# Side-chain swaps in a minibinder against an OsmC family protein

An arginine near the end of the target's chain lay against three side chains of the starting binder, at one side of a site built from helices, loops and an exposed strand. The target was an OsmC family protein from a Dehalococcoidia bacterium, and the binder had 91 residues.

Target sequence: MTTDRYSKTLVRSYSTGTPGRALVNARNHHFVVDGPSYAGSPGEEIGSGEAFLAGIVSCAVNMVERLARESQIPLQWVNVTAESVRDNEAAPLYVEVSVFNQMHMNFELTGIDDDQAQELVAAYRRR

Starting binder: GIEIYKKDGVTFVSMDAADNPQIAIPAAQFNLYQVAGAYMLKNTAEEVQEILEKAVEQLLKTPFYKNLEIDVDVYKKDGEINVDIFVKKKQ

Structure prediction before any mutation:
């Protein structure tokens, strides 16, 4: 038995023949990602920024639930919202390419008190 | 920071994600790969390297990203431009 020092995850994306619409593949799963309609893309399926935020919020849910179990905190349910904020008047990262300047997260935690909620989110934040 | 509040008996926690490296690191990579994608098809590897180095300088001026170390390696392999972006938290 060998233990690898590195863990790898492979994700692929490729064209569909419709400009601005890509297929994304991870293991046995596929989903569609669209560019925005203002750039001439279909704008119907989720965008790449939304796919990125989906990874962030789902990881937050899994981590908070894990931390609650490890700390024996009786968390019943957790809902996480992430909002990225782009300042359209701020200097772009590079010519015509901008990035979000801020991200705000909101955690809805059910079944626990305020001290337990603070402990969980602080532990999440440290990770 | 972190802000805790109650609404209708349910506890909510709001936070600015700037200090969480599990968020800041992939966010930096995401944004820098967006720049790479915008310029890879019409520029040489050296030009893409320079573009990304300038983008890193601008990114690190942003408080959300200021505590990161970022290295960019752009090279050509088998006729294709490859971009590796390494991001970690400052020590």
């Amino acid at each position: 038995m060998t233990t690898d020092r590195y863990s790898k995850t492979l994700v692929r994306s490729y064209s569909t023949g419709t400009p601005g619409r890509a297929l994304v593949n991870a293991r046995n799963h596929h989903f569609v990602v669209d560019g925005p309609s203002y750039a001439g893309s279909p704008g119907e399926e989720i965008g790449s920024g939304e796919a990125f935020l989906a990874g962030i919020v789902s990881c937050a849910v899994n981590m908070v639930e894990r931390l609650a179990r490890e700390s024996q905190i009786p968390l019943q349910w957790v809902n996480v919202t992430a909002e990225s904020v782009r300042d359209n008047e701020a200097a772009p990262l590079y010519v015509e390419v901008s990035v979000f300047n801020q991200m705000h997260m909101n955690f809805e935690l059910t079944g626990i008190d305020d001290d337990q909620a603070q402990e969980l989110v602080a532990a999440y934040r440290r990770r | 920071g972190i802000e805790i509040y109650k609404k209708d008996g349910v506890t909510f926690v709001s936070m600015d994600a700037a200090d969480n490296p599990q968020i800041a690191i992939p966010a930096a990579q995401f944004n820098l790969y967006q720049v790479a994608g915008a310029y890879m098809l019409k520029n040489t590897a050296e030009e893409v390297q320079e573009i990304l180095e300038k983008a890193v300088e601008q990114l690190l001026k942003t408080p959300f990203y200021k505590n990161l170390e970022i290295d960019v390696d752009v090279y050509k392999k088998d006729g294709e431009i490859n971009v590796d972006i390494f991001v970690k938290k400052k020590q």

Nothing was measured in the laboratory: all structures and outcomes were computed predictions. Each variant was compared with the parent sequence, meaning the best design up to that point.

## Tyrosine 5 to histidine

Tyr5, in the binder's first strand, hydrogen-bonded to target Asn106. The swap to histidine was predicted to be harmful. No reliable pose emerged, so the cause remained unclear.

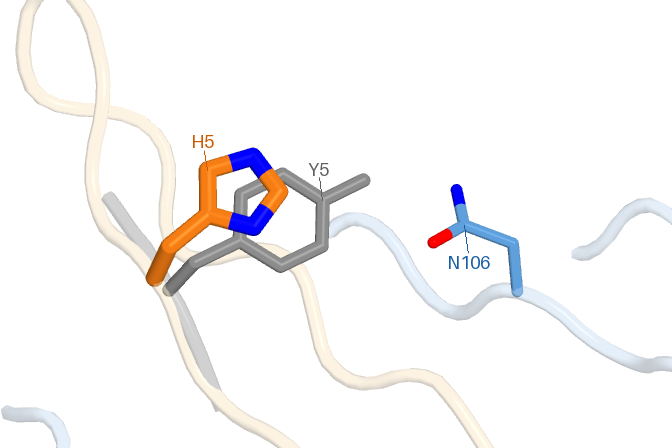
Tyrosine 5 to histidine near Asn106, with the old side chain gray, the new one orange and the target blue. Throughout, dashed lines are the polar contacts of just the one model drawn; the discussion ignores those that don't recur across predictions.

## Asparagine 31 to aspartate

Asn31, in the binder's first helix, rested against target Val99. With aspartate there, the design ranked about the same. Asp31 added a salt bridge to target Arg86 and a hydrogen bond to the Phe100 backbone, but binder Tyr65 lost its own bond to that backbone, possibly offsetting the gain.

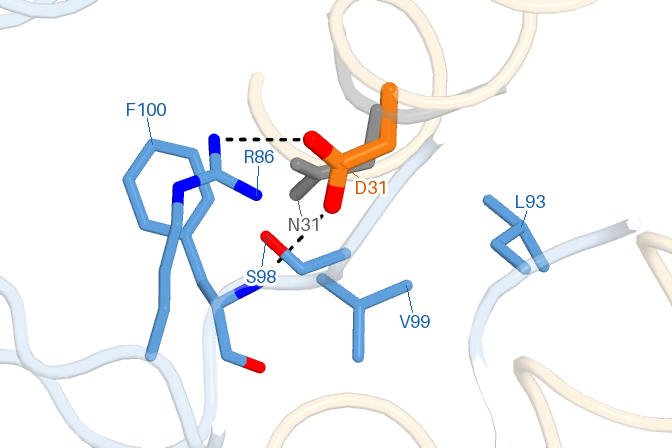
Asparagine 31 to aspartate beside target Arg86, Val99 and Phe100.

## Methionine 15 to phenylalanine

Met15, in the binder's second strand, paired backbones with target Met105 and lay among Met105, Phe107, Tyr124 and Arg125. Phenylalanine was predicted to be harmless. It kept these contacts and reached Val121 and His104, suggesting that this largely hydrophobic pocket accepted either bulky side chain.

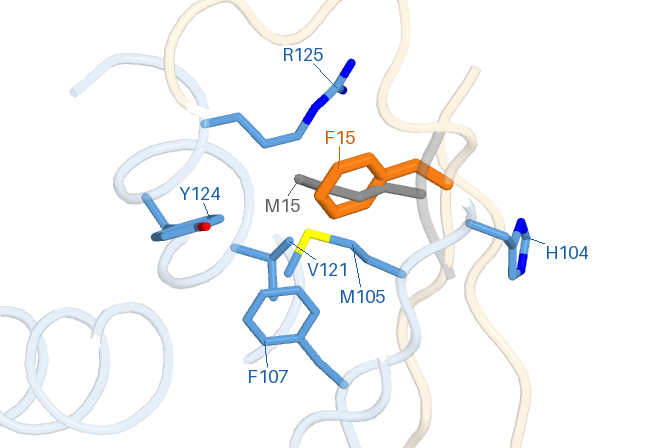
Methionine 15 to phenylalanine among target Met105, Phe107, Val121, Tyr124 and Arg125.

## Aspartate 16 to serine, glutamine 22 to glutamate, leucine 59 to glutamine

Binder Asp16 grazed target Met103 and His104, Gln22 bonded to the Arg127 backbone, and Leu59, in the second helix, touched Leu93. The triple variant was a poorer predicted binder. Its placement was too uncertain to interpret, and no single swap could be blamed.

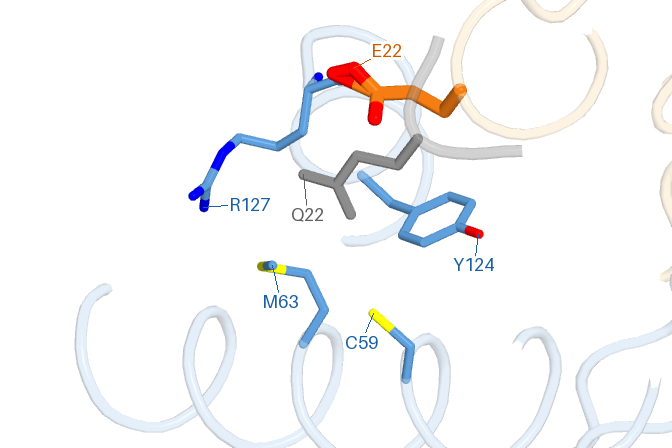
Glutamine 22 to glutamate near target Met63, Tyr124 and Arg127.

## Asparagine 31 to leucine

Binder Asn31, still touching target Val99, was next replaced with leucine. Predicted affinity held steady. Leu31 contacted both Val99 and Phe100, so a medium-sized nonpolar residue apparently fitted too.

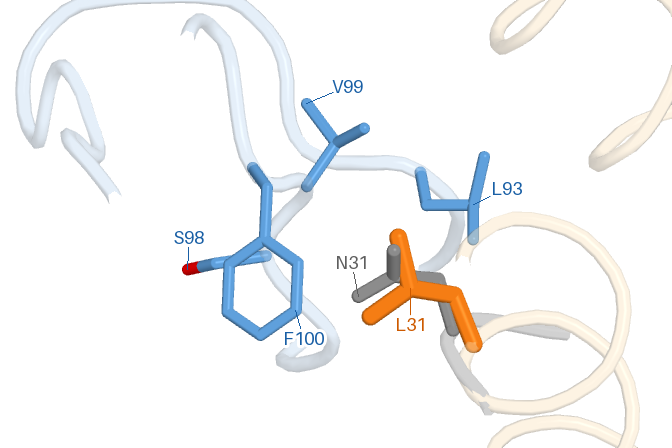
Asparagine 31 to leucine beside target Val99 and Phe100.

## Serine 14 to arginine

Ser14, in the binder's second strand, only brushed target Met105 and Asn106. Arginine left the ranking essentially unchanged. It hydrogen-bonded to His104 and leaned on Asn106, contacts perhaps too exposed to repay restraining a flexible side chain.

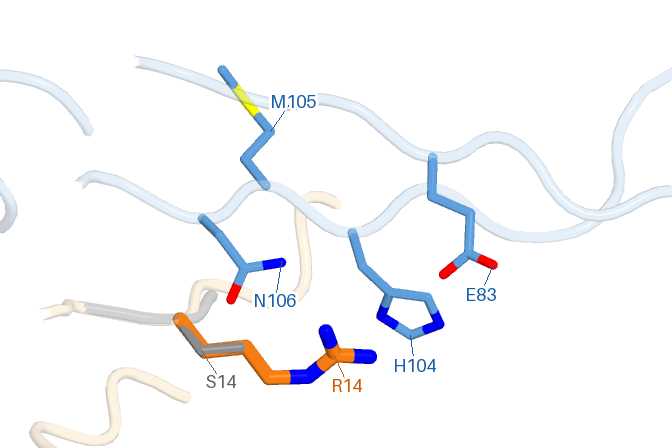
Serine 14 to arginine near target His104 and Asn106.

## Asparagine 20 to serine

Asn20, in the loop before the binder's first helix, lay against target Arg125. Serine was expected to enhance affinity, and this variant became the parent sequence. Ser20 hydrogen-bonded to the Arg125 backbone, while binder Ile2 and Met15 reached Val121 and Val13 reached Leu109. The new bond probably helped seat the neighboring strand, although a few contacts elsewhere were lost.

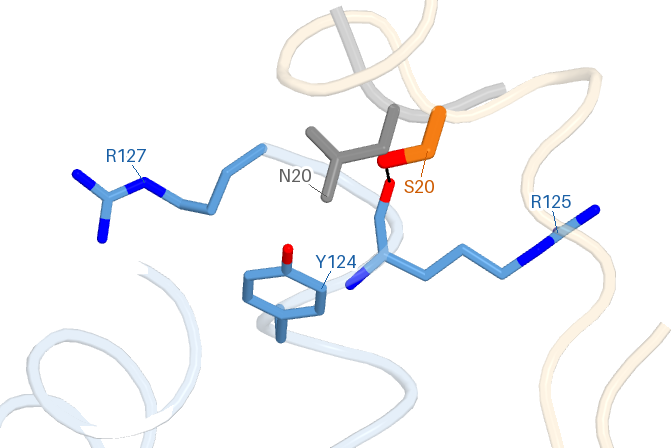
Asparagine 20 to serine beside target Tyr124, Arg125 and Arg127.

## Tyrosine 65 to phenylalanine

Binder loop residue Tyr65 touched target Val99 and bonded to the Phe100 backbone. Removing its hydroxyl was predicted to be harmless. Phe65 settled against Phe100, implying that ring contact could stand in for the bond.

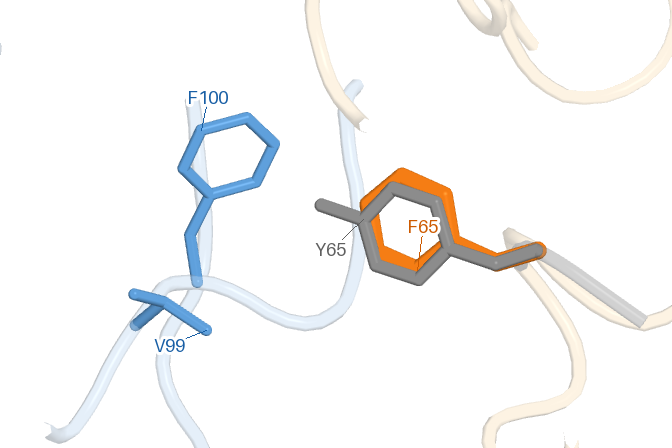
Tyrosine 65 to phenylalanine near target Val99 and Phe100.

## Threonine 11 to tryptophan, phenylalanine 12 to lysine, methionine 15 to glutamate

All three positions lay in the binder's second strand. Thr11 paired backbones with target Leu109 and bonded to Asp114, Phe12 touched Glu108, and Met15 filled the pocket beside Phe107. The variant ranked far worse and gave no dependable pose. Burying a charge at 15 or crowding position 11 could explain this, but the swaps were not separated.

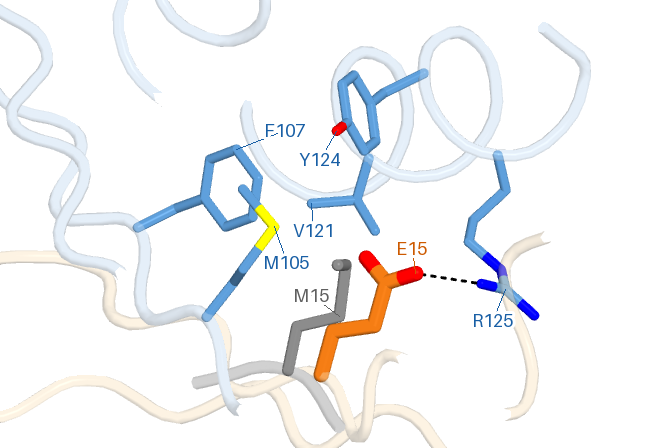
Methionine 15 to glutamate among target Met105, Phe107, Val121 and Tyr124.

## Glutamine 22 to serine, proline 26 to glutamine, phenylalanine 30 to tyrosine

In the binder's first helix, Gln22 contacted target Tyr124 and Arg127, while Pro26 and Phe30 met Phe52. Together the swaps had little effect on predicted affinity. Ser22 bonded to the Arg127 backbone, Gln26 reached Ile56, and Tyr30 bonded to Ser48 and the Gly49 backbone. The new bonds may merely have replaced bonds to water.

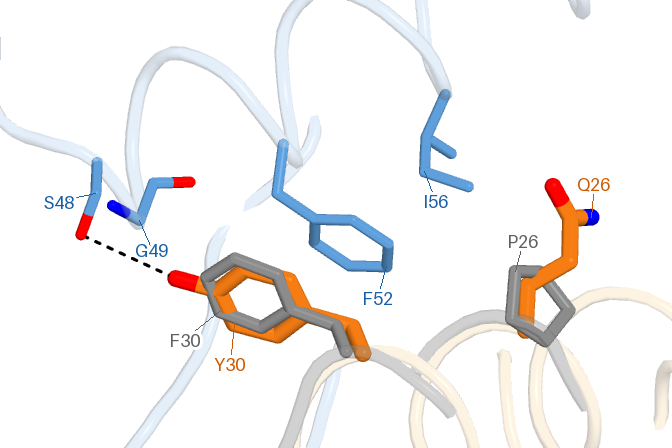
Phenylalanine 30 to tyrosine and proline 26 to glutamine against target Ser48, Gly49, Phe52 and Ile56.

## Asparagine 31 to aspartate, valine 35 to isoleucine

Binder Asn31 touched target Val99, and Val35, one helical turn along, touched Leu93 and Val97. The pair was predicted to stabilize the complex and was carried forward. Asp31 again engaged Arg86 and the Phe100 backbone, and Ile35 rested on Val97. Binder Phe30 reached Phe100 and Gln34 bonded to Ser48, while several contacts with Tyr94 disappeared. Since aspartate alone had been neutral in the starting design, the gain may have required Ile35 or the earlier Ser20.

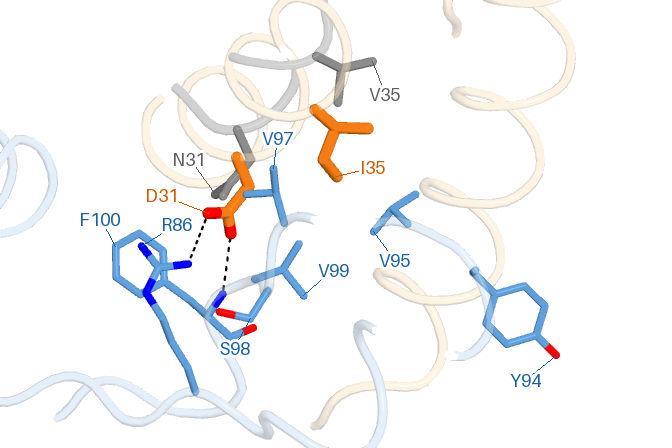
Asparagine 31 to aspartate and valine 35 to isoleucine near target Arg86, Val97, Val99 and Phe100.

## Threonine 11 to asparagine, methionine 15 to valine

Binder Thr11 hydrogen-bonded to target Asp114, and Met15 contacted five pocket residues. These swaps were expected to reduce affinity sharply. Backbone pairing survived, but Asn11 traded the Asp114 bond for one to the Ile112 backbone, and Val15 lost side-chain contact with Met105, Val121 and Tyr124. An underfilled pocket was a plausible cause, though position 11 may have contributed.

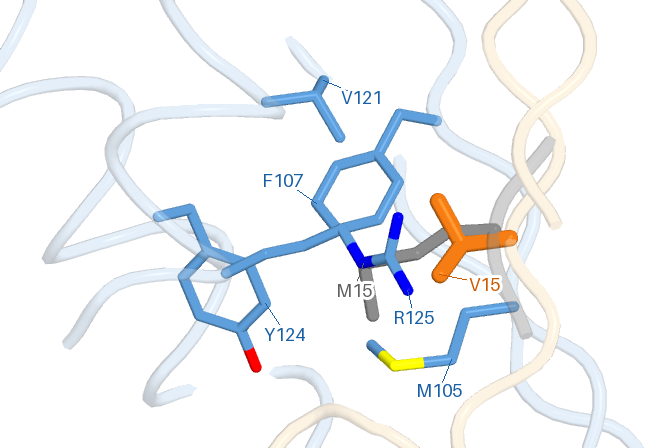
Methionine 15 to valine among target Met105, Phe107, Val121, Tyr124 and Arg125.

## Isoleucine 2 to leucine

Ile2, near the binder's amino terminus, lay on target Val121, Ala122 and Arg125. Leucine ranked level with the parent sequence. It covered the same residues, as suited its similar size, although binder Asp19 lost a salt bridge to Arg125.

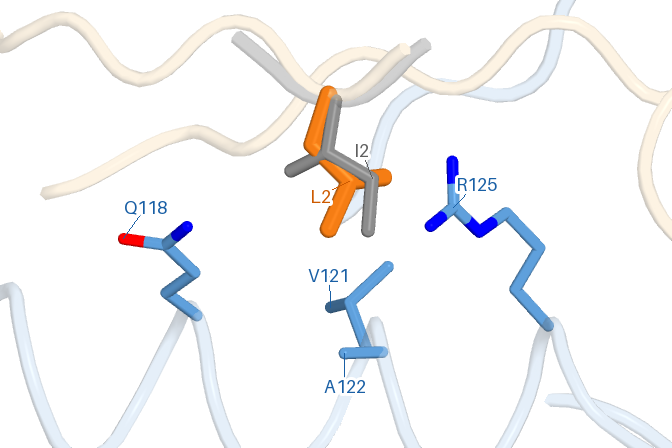
Isoleucine 2 to leucine against target Val121, Ala122 and Arg125.

## Methionine 15 to phenylalanine with Ser20, Asp31 and Ile35

Binder Met15 still occupied the pocket between target Met105 and Tyr124. The swap was again predicted to be harmless, with phenylalanine touching the same five residues. Binder Tyr5 lost its bond to Asn106, suggesting that this bond alone did not explain the earlier histidine result.

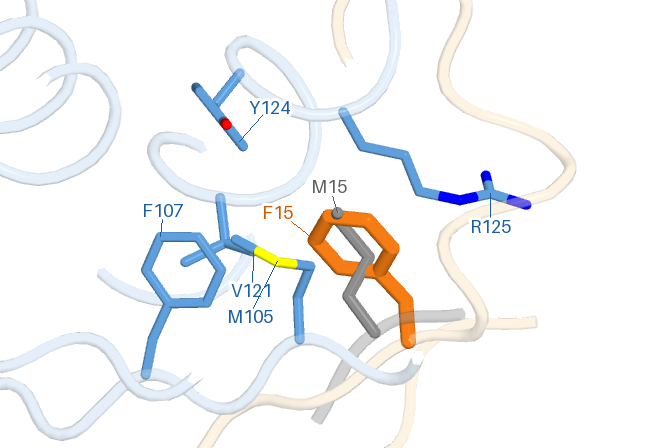
Methionine 15 to phenylalanine in the pocket of target Met105, Phe107, Val121, Tyr124 and Arg125.

## Aspartate 19 to glutamate

Binder loop residue Asp19 formed a salt bridge with target Arg125. Lengthening it made no clear difference to predicted binding. Glu19 kept the bridge, presumably because the flexible arginine accommodated either acid.

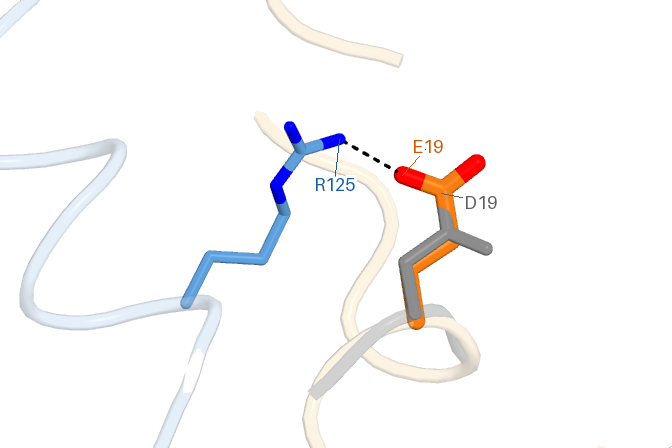
Aspartate 19 to glutamate beside target Arg125.

## Isoleucine 4 to leucine, aspartate 31 to tryptophan, phenylalanine 64 to valine

Binder Ile4 touched target Asp114 and Gln118, and Asp31 engaged Arg86, Val99 and Phe100. Phe64 spanned target Phe100 to Met103 and paired backbones with Asn101. The combination was predicted to destabilize the complex severely. Leu4 kept its contacts, but Trp31 lost both polar links and Val64 touched only Gln102. Because leucine had been tolerated at 31, tryptophan's bulk or the missing ring at 64 seemed likelier causes than lost charge alone.

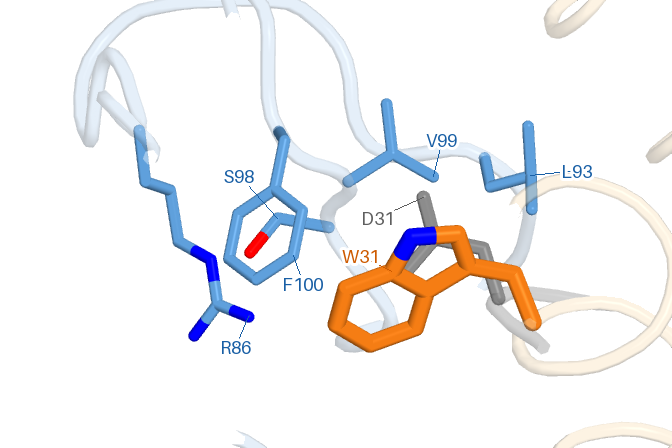
Aspartate 31 to tryptophan near target Arg86, Val99 and Phe100.

## Glutamine 58 to asparagine

Gln58, in the binder's second helix, leaned on target Tyr94. The shorter amide was predicted to be harmless. Asn58 only skimmed Leu93, suggesting that this peripheral contact contributed little.

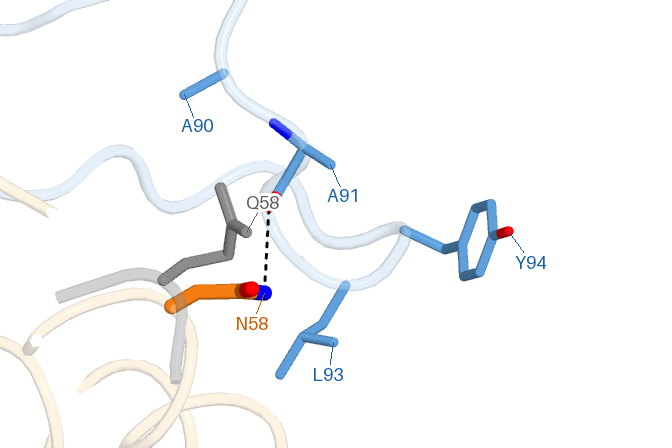
Glutamine 58 to asparagine near target Leu93 and Tyr94.

## Isoleucine 2 to leucine, methionine 15 to phenylalanine, serine 20 to arginine

Binder Ile2, Met15 and Ser20 all touched target Arg125, with Ser20 bonding to its backbone. The variant was a better predicted binder and became the parent sequence. Leu2 lost Val121, Phe15 kept the pocket contacts, and Arg20 bonded to the Tyr124 backbone while lying against Tyr124 and Arg125. The first two swaps had been neutral singly, which pointed to arginine's longer reach or a joint effect, but Arg20 was never tested alone.

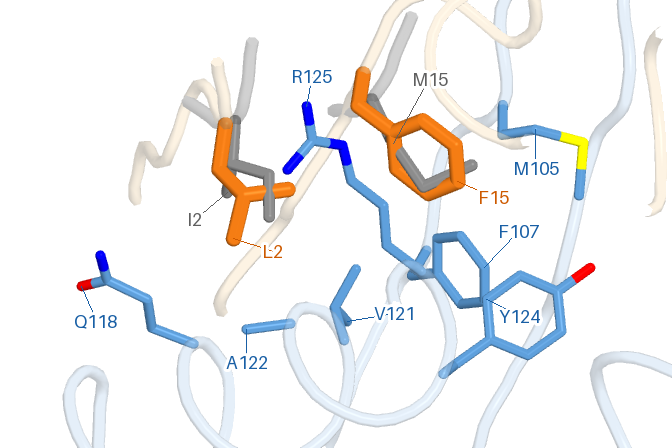
Methionine 15 to phenylalanine and isoleucine 2 to leucine around target Phe107, Val121, Ala122, Tyr124 and Arg125.

## Valine 10 to phenylalanine, glutamine 22 to tryptophan, leucine 59 to valine

Binder Val10 touched target Glu108, Gln22 touched Arg127, and Leu59 touched Val99. This variant ranked worse. All three contacts persisted, Phe10 added Thr110, and Trp22 bonded to the Arg127 backbone, so the contacts did not explain the decline.

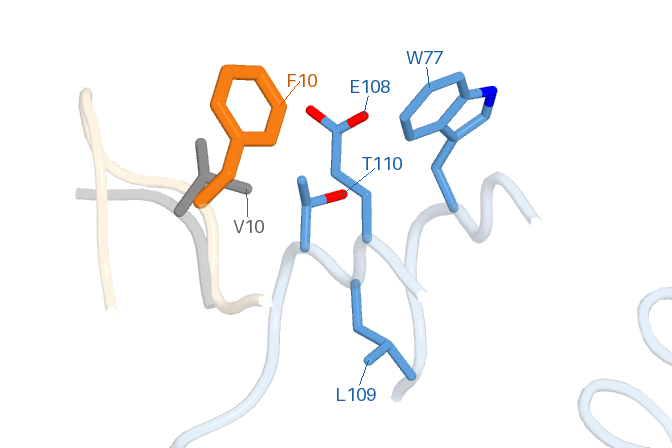
Valine 10 to phenylalanine near target Glu108 and Thr110.

## What the predictions favored

The best design carried Leu2, Phe15, Arg20, Asp31 and Ile35. It ranked far better than the start, and its interface was predicted with confidence.

Final binder: GLEIYKKDGVTFVSFDAADRPQIAIPAAQFDLYQIAGAYMLKNTAEEVQEILEKAVEQLLKTPFYKNLEIDVDVYKKDGEINVDIFVKKKQ

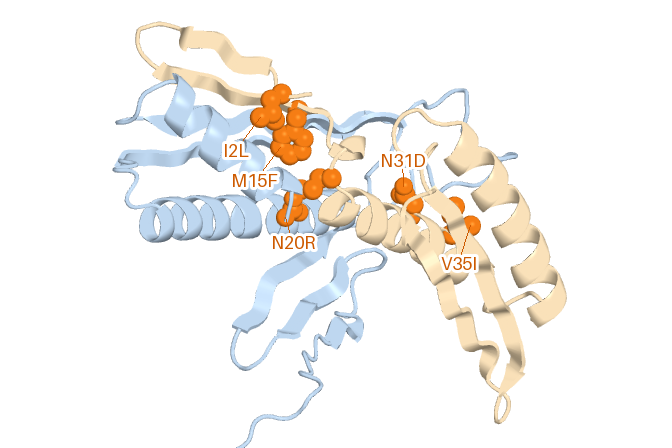
The final complex, with the target pale blue, the binder pale orange and side chains differing from the start as orange spheres.

The predictions favored a binder whose residues 11, 13, 15 and 17 paired backbones with target Leu109, Phe107, Met105 and Met103. Position 15 suited a large hydrophobic side chain, methionine or phenylalanine, and position 20 suited one that could bond to the target backbone at Tyr124 or Arg125. On the first helix, an aromatic residue at 30 covered target Phe52, while Asp31 near Arg86 helped in the company of Ile35 on Val97. Binder Phe64 lay across the neighboring stretch from Phe100 to Met103.

The predictions argued against histidine at binder position 5. They also disfavored combinations that replaced Thr11 while shrinking or charging position 15, placed tryptophan at 31 while shrinking Phe64, or changed Gln22 and Leu59 together, although none of those swaps was isolated. Extra polar contacts did not by themselves reliably improve predicted binding.